Mutating a minibinder against a DinB-like protein

The target is a DinB-like domain-containing protein from Anaerolineae.

Target sequence: MSFDQSFRFLDSETDRNALIADIRQVRQAVINMTTIVPEDQWYKPRYHDWSLAAMLGHLQFMDNAHMLLIQLALVGVRPPVSMRMVDRMNDVMAQVFRRRMVPTTIRGIEKKEKELADFIQTLPIDKFTTQVFYPPVNHYLTIEQALQVLFLHHWQNHLKTMQNVEGIQPHDASAN

Starting binder sequence: MSLFERLFLFFFGFSPSSSSSSSSSLDDLLAAMFGEDKSQRKSAKRSIKKHDRRRRVRQGKPLTPEDEAILRE

Predicted starting complex, target first:
Amino acid sequence: MSFDQSFRFLDSETDRNALIADIRQVRQAVINMTTIVPEDQWYKPRYHDWSLAAMLGHLQFMDNAHMLLIQLALVGVRPPVSMRMVDRMNDVMAQVFRRRMVPTTIRGIEKKEKELADFIQTLPIDKFTTQVFYPPVNHYLTIEQALQVLFLHHWQNHLKTMQNVEGIQPHDASAN
Amino acid sequence: MSLFERLFLFFFGFSPSSSSSSSSSLDDLLAAMFGEDKSQRKSAKRSIKKHDRRRRVRQGKPLTPEDEAILRE
């Protein structure tokens, strides 16, 4: 796994558009899991005790939470977040999203994707060096790193988990 | 502000508990939320630092002694 391929620079419009396209592609692949998993299974445990509905709801919620954290960082606000708080929040949200209808969640994901694409295209270049604390690695990210971690890599990791459970080989998987 | 954003602010602003974590329990939470195990998180941190170094080079800033040691290897 190449470390340099995990993070690109977003200095140019071409690089920003490439990230936007990759974000769209991974989200479409995740949403397309609804065509692979039978509808009567969408609300039953499947991915480490999470249903497809719960996974989609988690991803939608984290999009909203992550965008809020980035926007707070842009105005200099650092909320006091601990991993214990994140753990409690995750448990509560997983139960809430277990019952949320998948089509409603998909519409929310699609709306946020458009907002995210606009954000990436319009954020001034001097704002990409602003820092956001990222608890999983106990380290700060620049905004350009955060956009890639929070909205691309995070989704890719969950997509890989779902594809492995469903027996789907990624398009460029080396197992071929 | 969405319902999800209000719930996020409520829990992060209201629940300051810190007294009962184990590293295996934390690792399980992070795997569930981010799809990353401990090894992947360490690799991500190295990638972040390498990207920071490459940003410094791209901006014409001087290399640190650590950067130069890495290049000799």

All structures and binding effects described here are predicted by computation, not measured in a laboratory.

1. The first variant combines F12→Y, R46→Y and R55→K. In the starting binder, F12 on helix 1 rests against target V81, V86 and M89. On helix 3, R46 has no stable contact, while R55 lies against target F9 and forms salt bridges with target D11 and E144. Bottom line on this trio: far poorer predicted binding. The variant cannot be placed reliably on the target. A hydroxyl in a greasy patch or a shorter reach to the two acids could be responsible, but the effects cannot be separated.

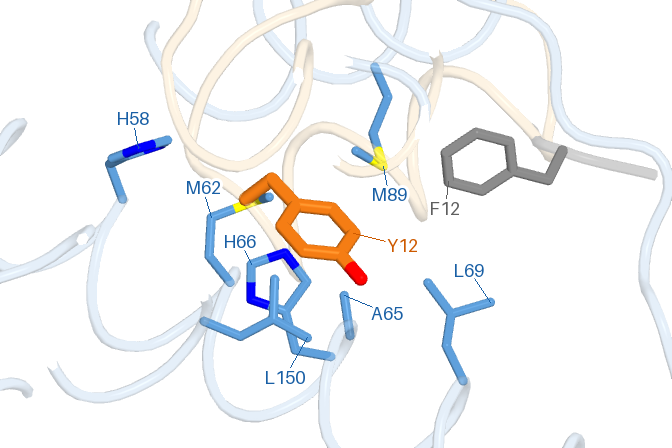
F12→Y, overlaid on the earlier pose near target M62, A65 and M89, with the old side chain gray, the new one orange and target residues blue. Dashes in these pictures mark polar contacts in a single prediction; only those that persist from model to model count as bonds in the text.

2. F11→Y adds a hydroxyl to a helix 1 ring that touches target V92. Predicted binding, given this mutation, drops. No dependable pose emerges, so a cost for burying the polar group is only a guess. The starting design remains the current lead.

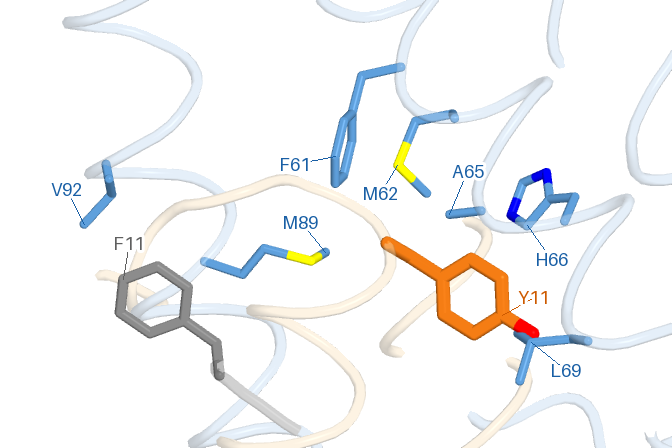
F11→Y, overlaid on the earlier pose near target F61, M89 and V92.

3. F4→Y, S43→E and K50→T come together. Binder F4, on helix 1, nestles among target Q60, F61, M93, F97 and R100, while S43 and K50 on helix 3 graze target F3 and D4, respectively. Of the current lead and this variant, the better predicted binder is the lead. The variant docks differently: Y4 only brushes target D87, E43 meets target Q5, and T50 has no lasting partner. The rearrangement may explain the loss, though no single mutation can be blamed.

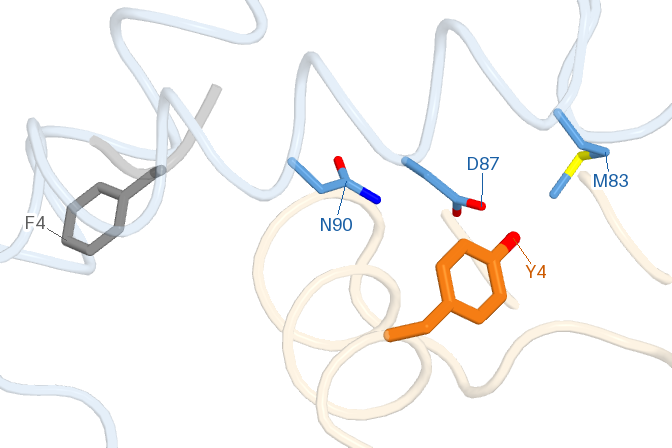
F4→Y near target M83, D87 and N90, with the old binder overlaid on the new pose.

4. E36→M changes a binder residue in the loop between helices 2 and 3 that hydrogen-bonds to target N157. Bottom line on E36→M: improved predicted binding, and a new current lead. M36 only skims target Y134, P136 and N157, but the pose shifts. Binder F11 gains target A65 and H66, binder R54 hydrogen-bonds to the backbone of target F7, and binder F8 leaves target F61. The benefit may come from this resettling, or from removing a charge beside nonpolar rings.

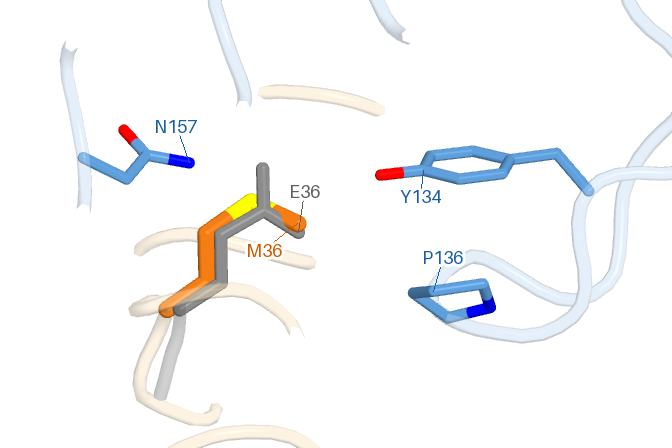
E36→M beside target Y134, P136 and N157.

5. A44→L enlarges a helix 3 residue in faint contact with target F7 and V137. Modelled binding stays about level. Leucine fits against both and reaches target V149, but the pose moves, parting binder F11 from target A65 and costing binder K45 its packing against target V137. The gains and losses may cancel, and the mutation is not kept.

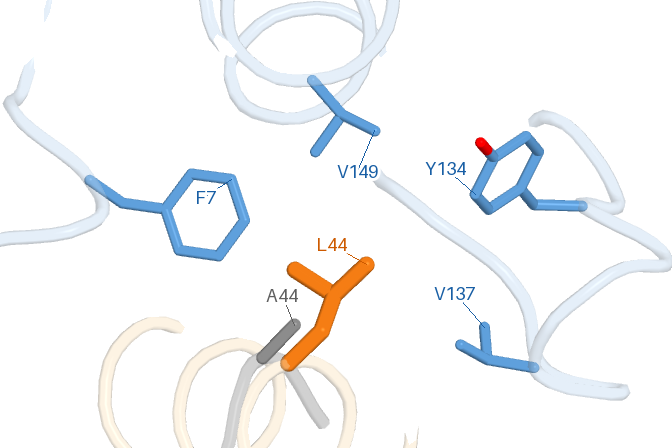
A44→L among target F7, V137 and V149.

6. F14→V shrinks a binder loop residue that leans on target M83. Between the current lead and this variant, neither is predicted to bind better. In a shifted pose, valine grazes target M85 and R88, and binder F11 loses target A65. The ring at binder position 14 appears dispensable, though the lead keeps it.

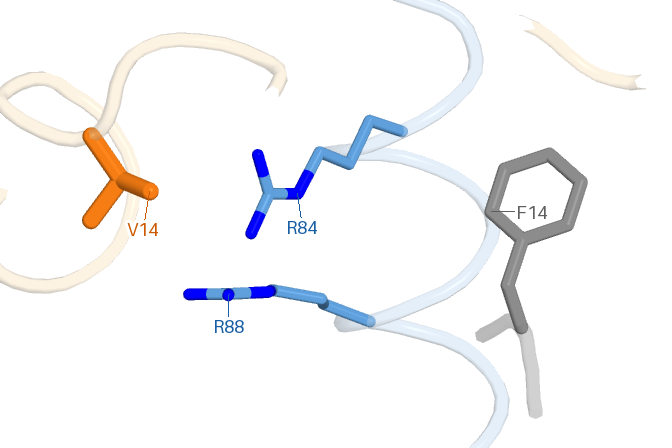
F14→V near target R84 and R88, with the old binder overlaid on the new pose.

7. F11→L replaces a helix 1 ring that now sits against target M62, A65 and H66. Bottom line: predicted binding is essentially unaffected, and the lead stands. Leucine finds target F61 and M89 instead. Together with the loss from tyrosine, this suggests that staying nonpolar matters more here than being aromatic.

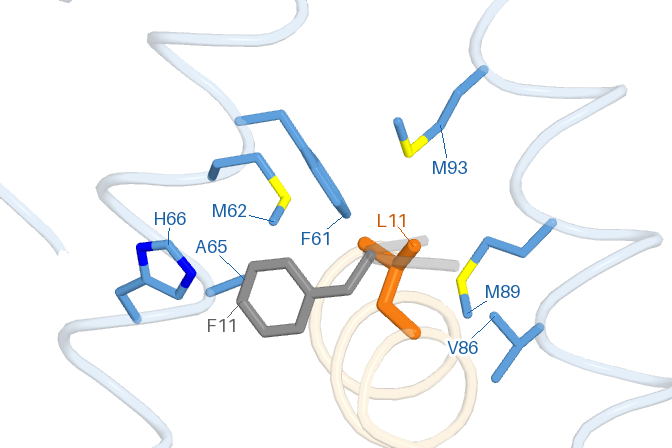
F11→L among target F61, M62, A65, H66 and M89.

8. G35→H adds a side chain just after binder helix 2, where glycine lightly touches target N157 and H158. Computed binding, given this mutation, drops sharply. There is no trustworthy pose to inspect. Histidine may not fit so close to the target, or the loop may need backbone angles that glycine adopts most easily.

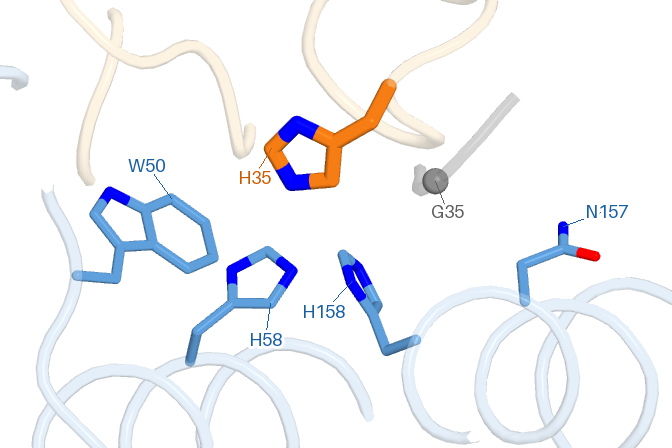
G35→H, overlaid on the earlier pose near target W50, H58, N157 and H158.

9. F14→S puts a small polar group in place of the binder loop ring that contacts target M83. Of the lead and this variant, neither has a predicted edge, so the lead stays. Serine makes no lasting contact, and binder F11 slips away from target A65 and H66 as the pose adjusts. As with valine, losing the ring seems to cost little.

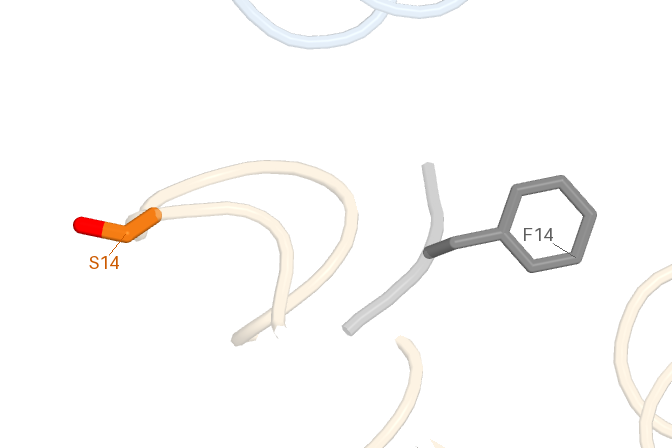
F14→S, with the old binder overlaid on the new pose and no target residue close enough to draw.

10. F4→L alters a helix 1 residue that has no stable target partner in the current lead. Bottom line on F4→L: much the same expected binding, and no change of lead. The pose shifts, with leucine reaching target L69 while binder F11 loses target H66, plausibly an even trade.

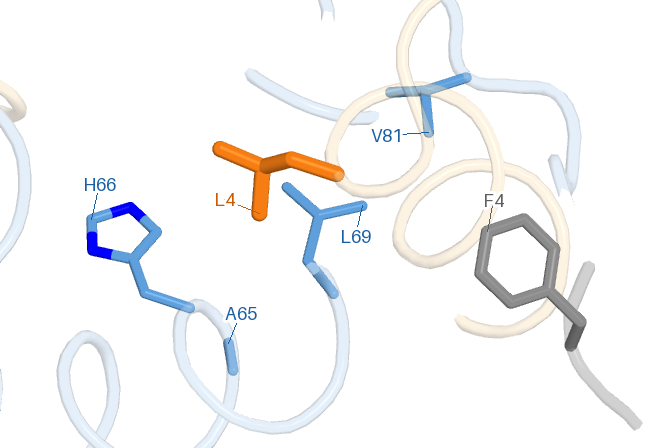
F4→L near target A65, H66 and L69, with the old binder overlaid on the new pose.

11. M33→W enlarges a helix 2 residue whose side chain touches target M62 and whose backbone hydrogen-bonds to target H58, H154 and H158. Predicted binding holds roughly level, and methionine stays. Tryptophan keeps these contacts and also presses against target H58. In the adjusted pose, binder M36 gains target F3, while binder R54 loses its bond to target F7. The swap is probably tolerated because the backbone supplies the hydrogen bonds.

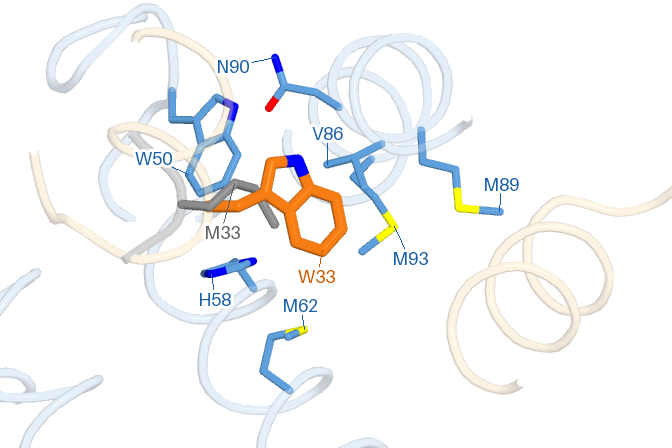
M33→W among target H58, M62, V86 and N90.

12. R55→M removes the charge from the helix 3 residue that lies on target F9 and pairs with target D11 and E144. Of the two designs, the current lead is by far the better predicted binder. The variant has no reliable pose. Methionine cannot form salt bridges, which is the likely problem. Lysine here also accompanies a large loss in variant 1, although the other mutations leave open whether charge alone would suffice.

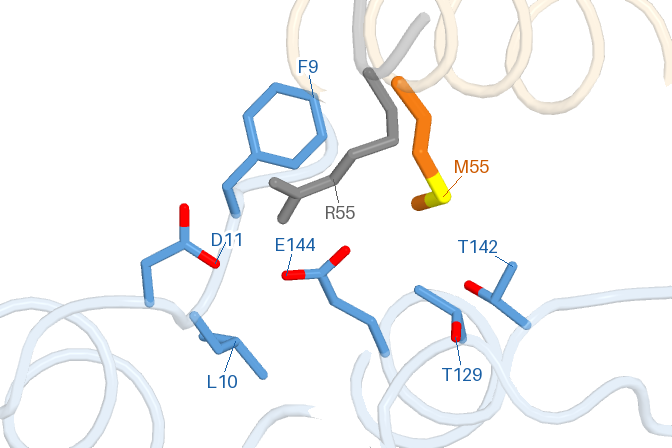
R55→M near target F9, D11 and E144.

13. P16→K changes a binder loop residue with no persistent target contact. Bottom line: no clear change in modelled binding, so proline stays. Lysine finds no partner either, which may explain the indifference. The pose shifts, and binder F11 trades target A65 and H66 for M89.

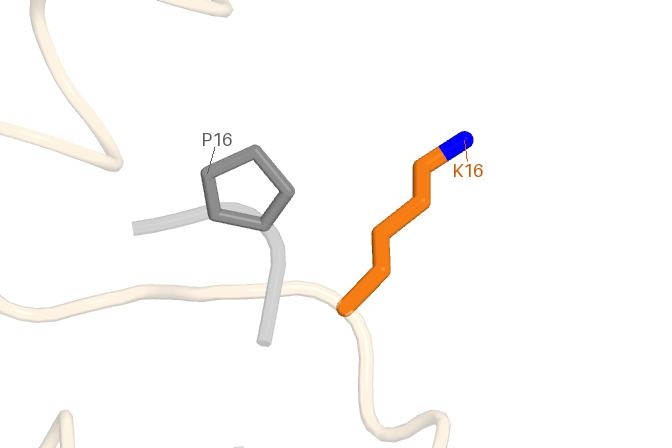
P16→K, with the old binder overlaid on the new pose and no target residue close enough to draw.

14. E5→A, A32→M and F34→Y are made together. Binder E5, on helix 1, has no stable contact. On helix 2, A32 brushes target W50 and H158, while F34 sits against target M62, Y134 and P136 and hydrogen-bonds through its backbone to target N157. Predicted binding rises, and all three mutations pass into the current lead. M32 now lies against target W50, Y34 keeps the old ring's contacts, and A5 remains free. As the pose shifts, binder F11 moves from target A65 and H66 to R88 and V92, and binder S47 leaves target F7. Methionine against a tryptophan ring is a plausible source of the gain, but no variant isolates it.

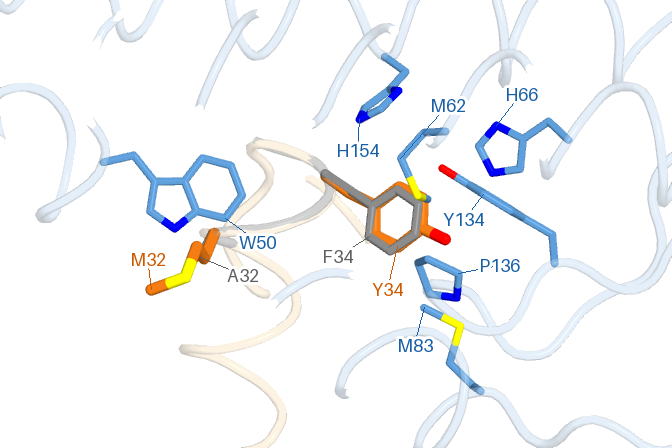
F34→Y and A32→M with target W50, M62, Y134 and P136.

15. S43→T, H51→R and R54→W all fall on helix 3. Binder S43 has no steady partner, and R54 rests on target F9. Binder H51 fits among target F7, F9, E144 and Q145, hydrogen-bonding to the last two. Of the lead and this variant, the lead is predicted to bind far better. T43 gains target F3, and R51 forms a salt bridge with target E144 but loses target Q145, while W54 hardly reaches target F9. Disrupting the histidine's compact fit may outweigh the new charge pair, though any of the three could contribute.

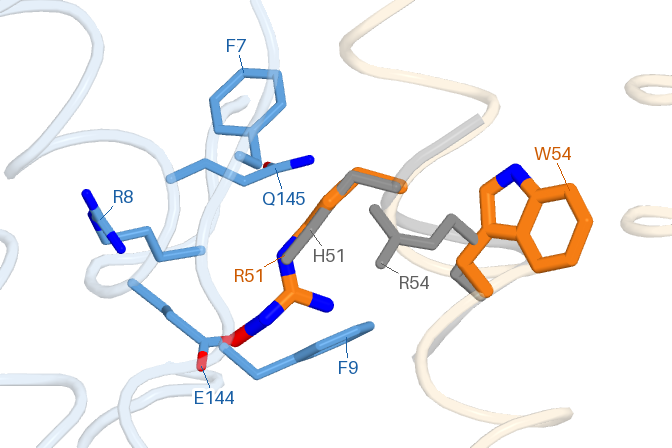
H51→R and R54→W near target F7, F9, E144 and Q145.

16. A44→L returns on the newer lead, where the alanine grazes target Q5 and V137. Bottom line: predicted binding is again about the same, and alanine stays. Leucine contacts target F7, V137 and V149. Binder L7, M36 and S47 gain target F61, Y134 and F7, respectively, while binder F11 loses target V92. The contacts do not explain why the extra packing brings no benefit.

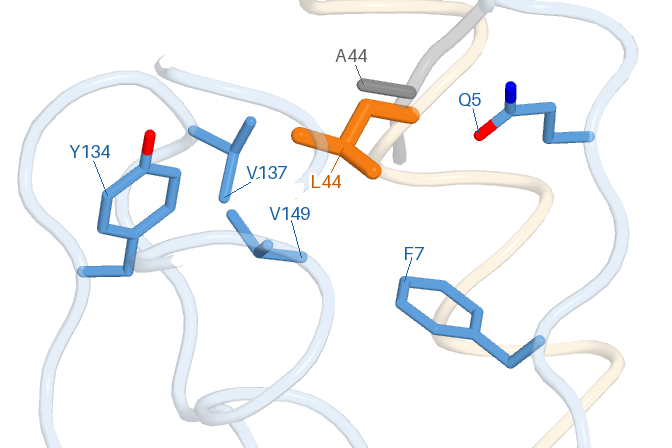
A44→L among target Q5, F7, V137 and V149.

17. F14→K places a charge at a binder loop position that now lacks any stable contact. Expected binding stays about level, and the lead is unchanged. Lysine is also unengaged, consistent with the tolerance seen for valine and serine.

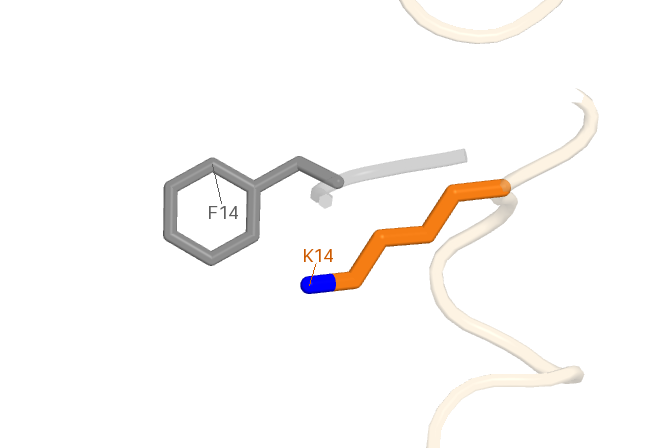
F14→K, with the old binder overlaid on the new pose and no target residue close enough to draw.

18. R56→K exchanges one positive residue for another at a helix 3 position with no lasting target contact. Of the current lead and this variant, the better predicted binder is the variant, which takes over. Lysine has no steady partner either, so the contacts offer no explanation.

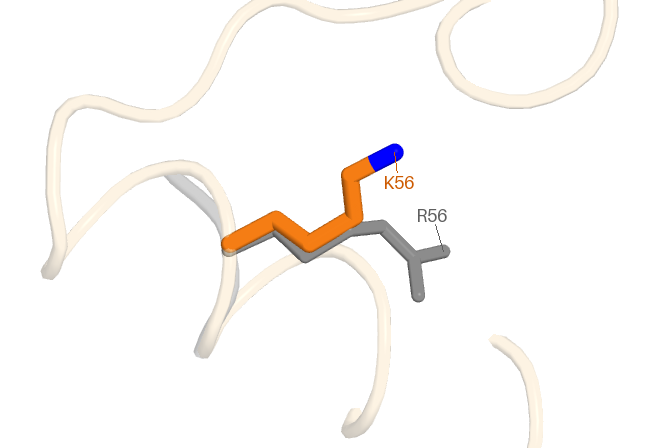
R56→K, with no target residue close enough to draw.

The best design overall carries E5→A, A32→M, F34→Y, E36→M and R56→K, and is predicted to bind far better than the start, with a confidently modelled interface.

Final binder sequence: MSLFARLFLFFFGFSPSSSSSSSSSLDDLLAMMYGMDKSQRKSAKRSIKKHDRRRKVRQGKPLTPEDEAILRE

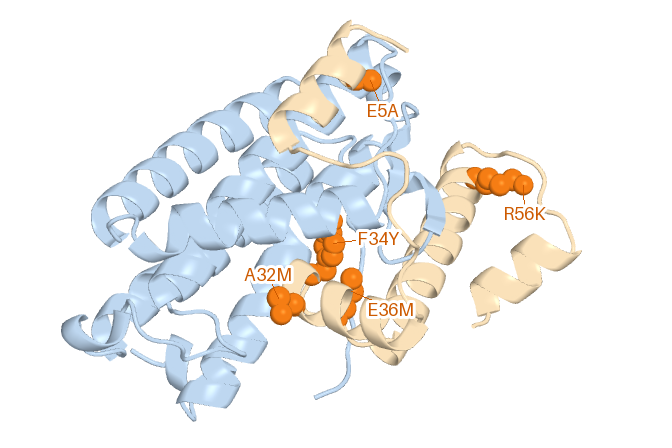
The final complex, with the target pale blue, the binder pale orange and the side chains that differ from the start as orange spheres.

The predictions favor a binder anchored by helices 2 and 3. On helix 2, they favor large hydrophobic or aromatic side chains: L26, L29 and L30 against target M83, M32 against target W50, and M33 and Y34 around target M62. The backbone at binder positions 33 and 34 supplies hydrogen bonds to target H58, H154, N157 and H158. In the following loop, they favor glycine over histidine at 35 and methionine over glutamate at 36.

On helix 3, they favor keeping nonpolar I48 against target F7 and L141, H51 bonded to target Q145, and arginines at 55 and 58 that lie on target F9 and pair with the nearby acids. Binder R41 and K45 add hydrogen bonds to the target backbone at P136 and V137.

Binder positions 14 and 16 appear tolerant, position 11 suits phenylalanine or leucine, and extra bulk at 33 or 44 brings no predicted gain. The predictions argue against tyrosine at 11, removing the charge at 55 and, less certainly because other mutations come along, replacing H51 or putting tyrosine at 4 or 12.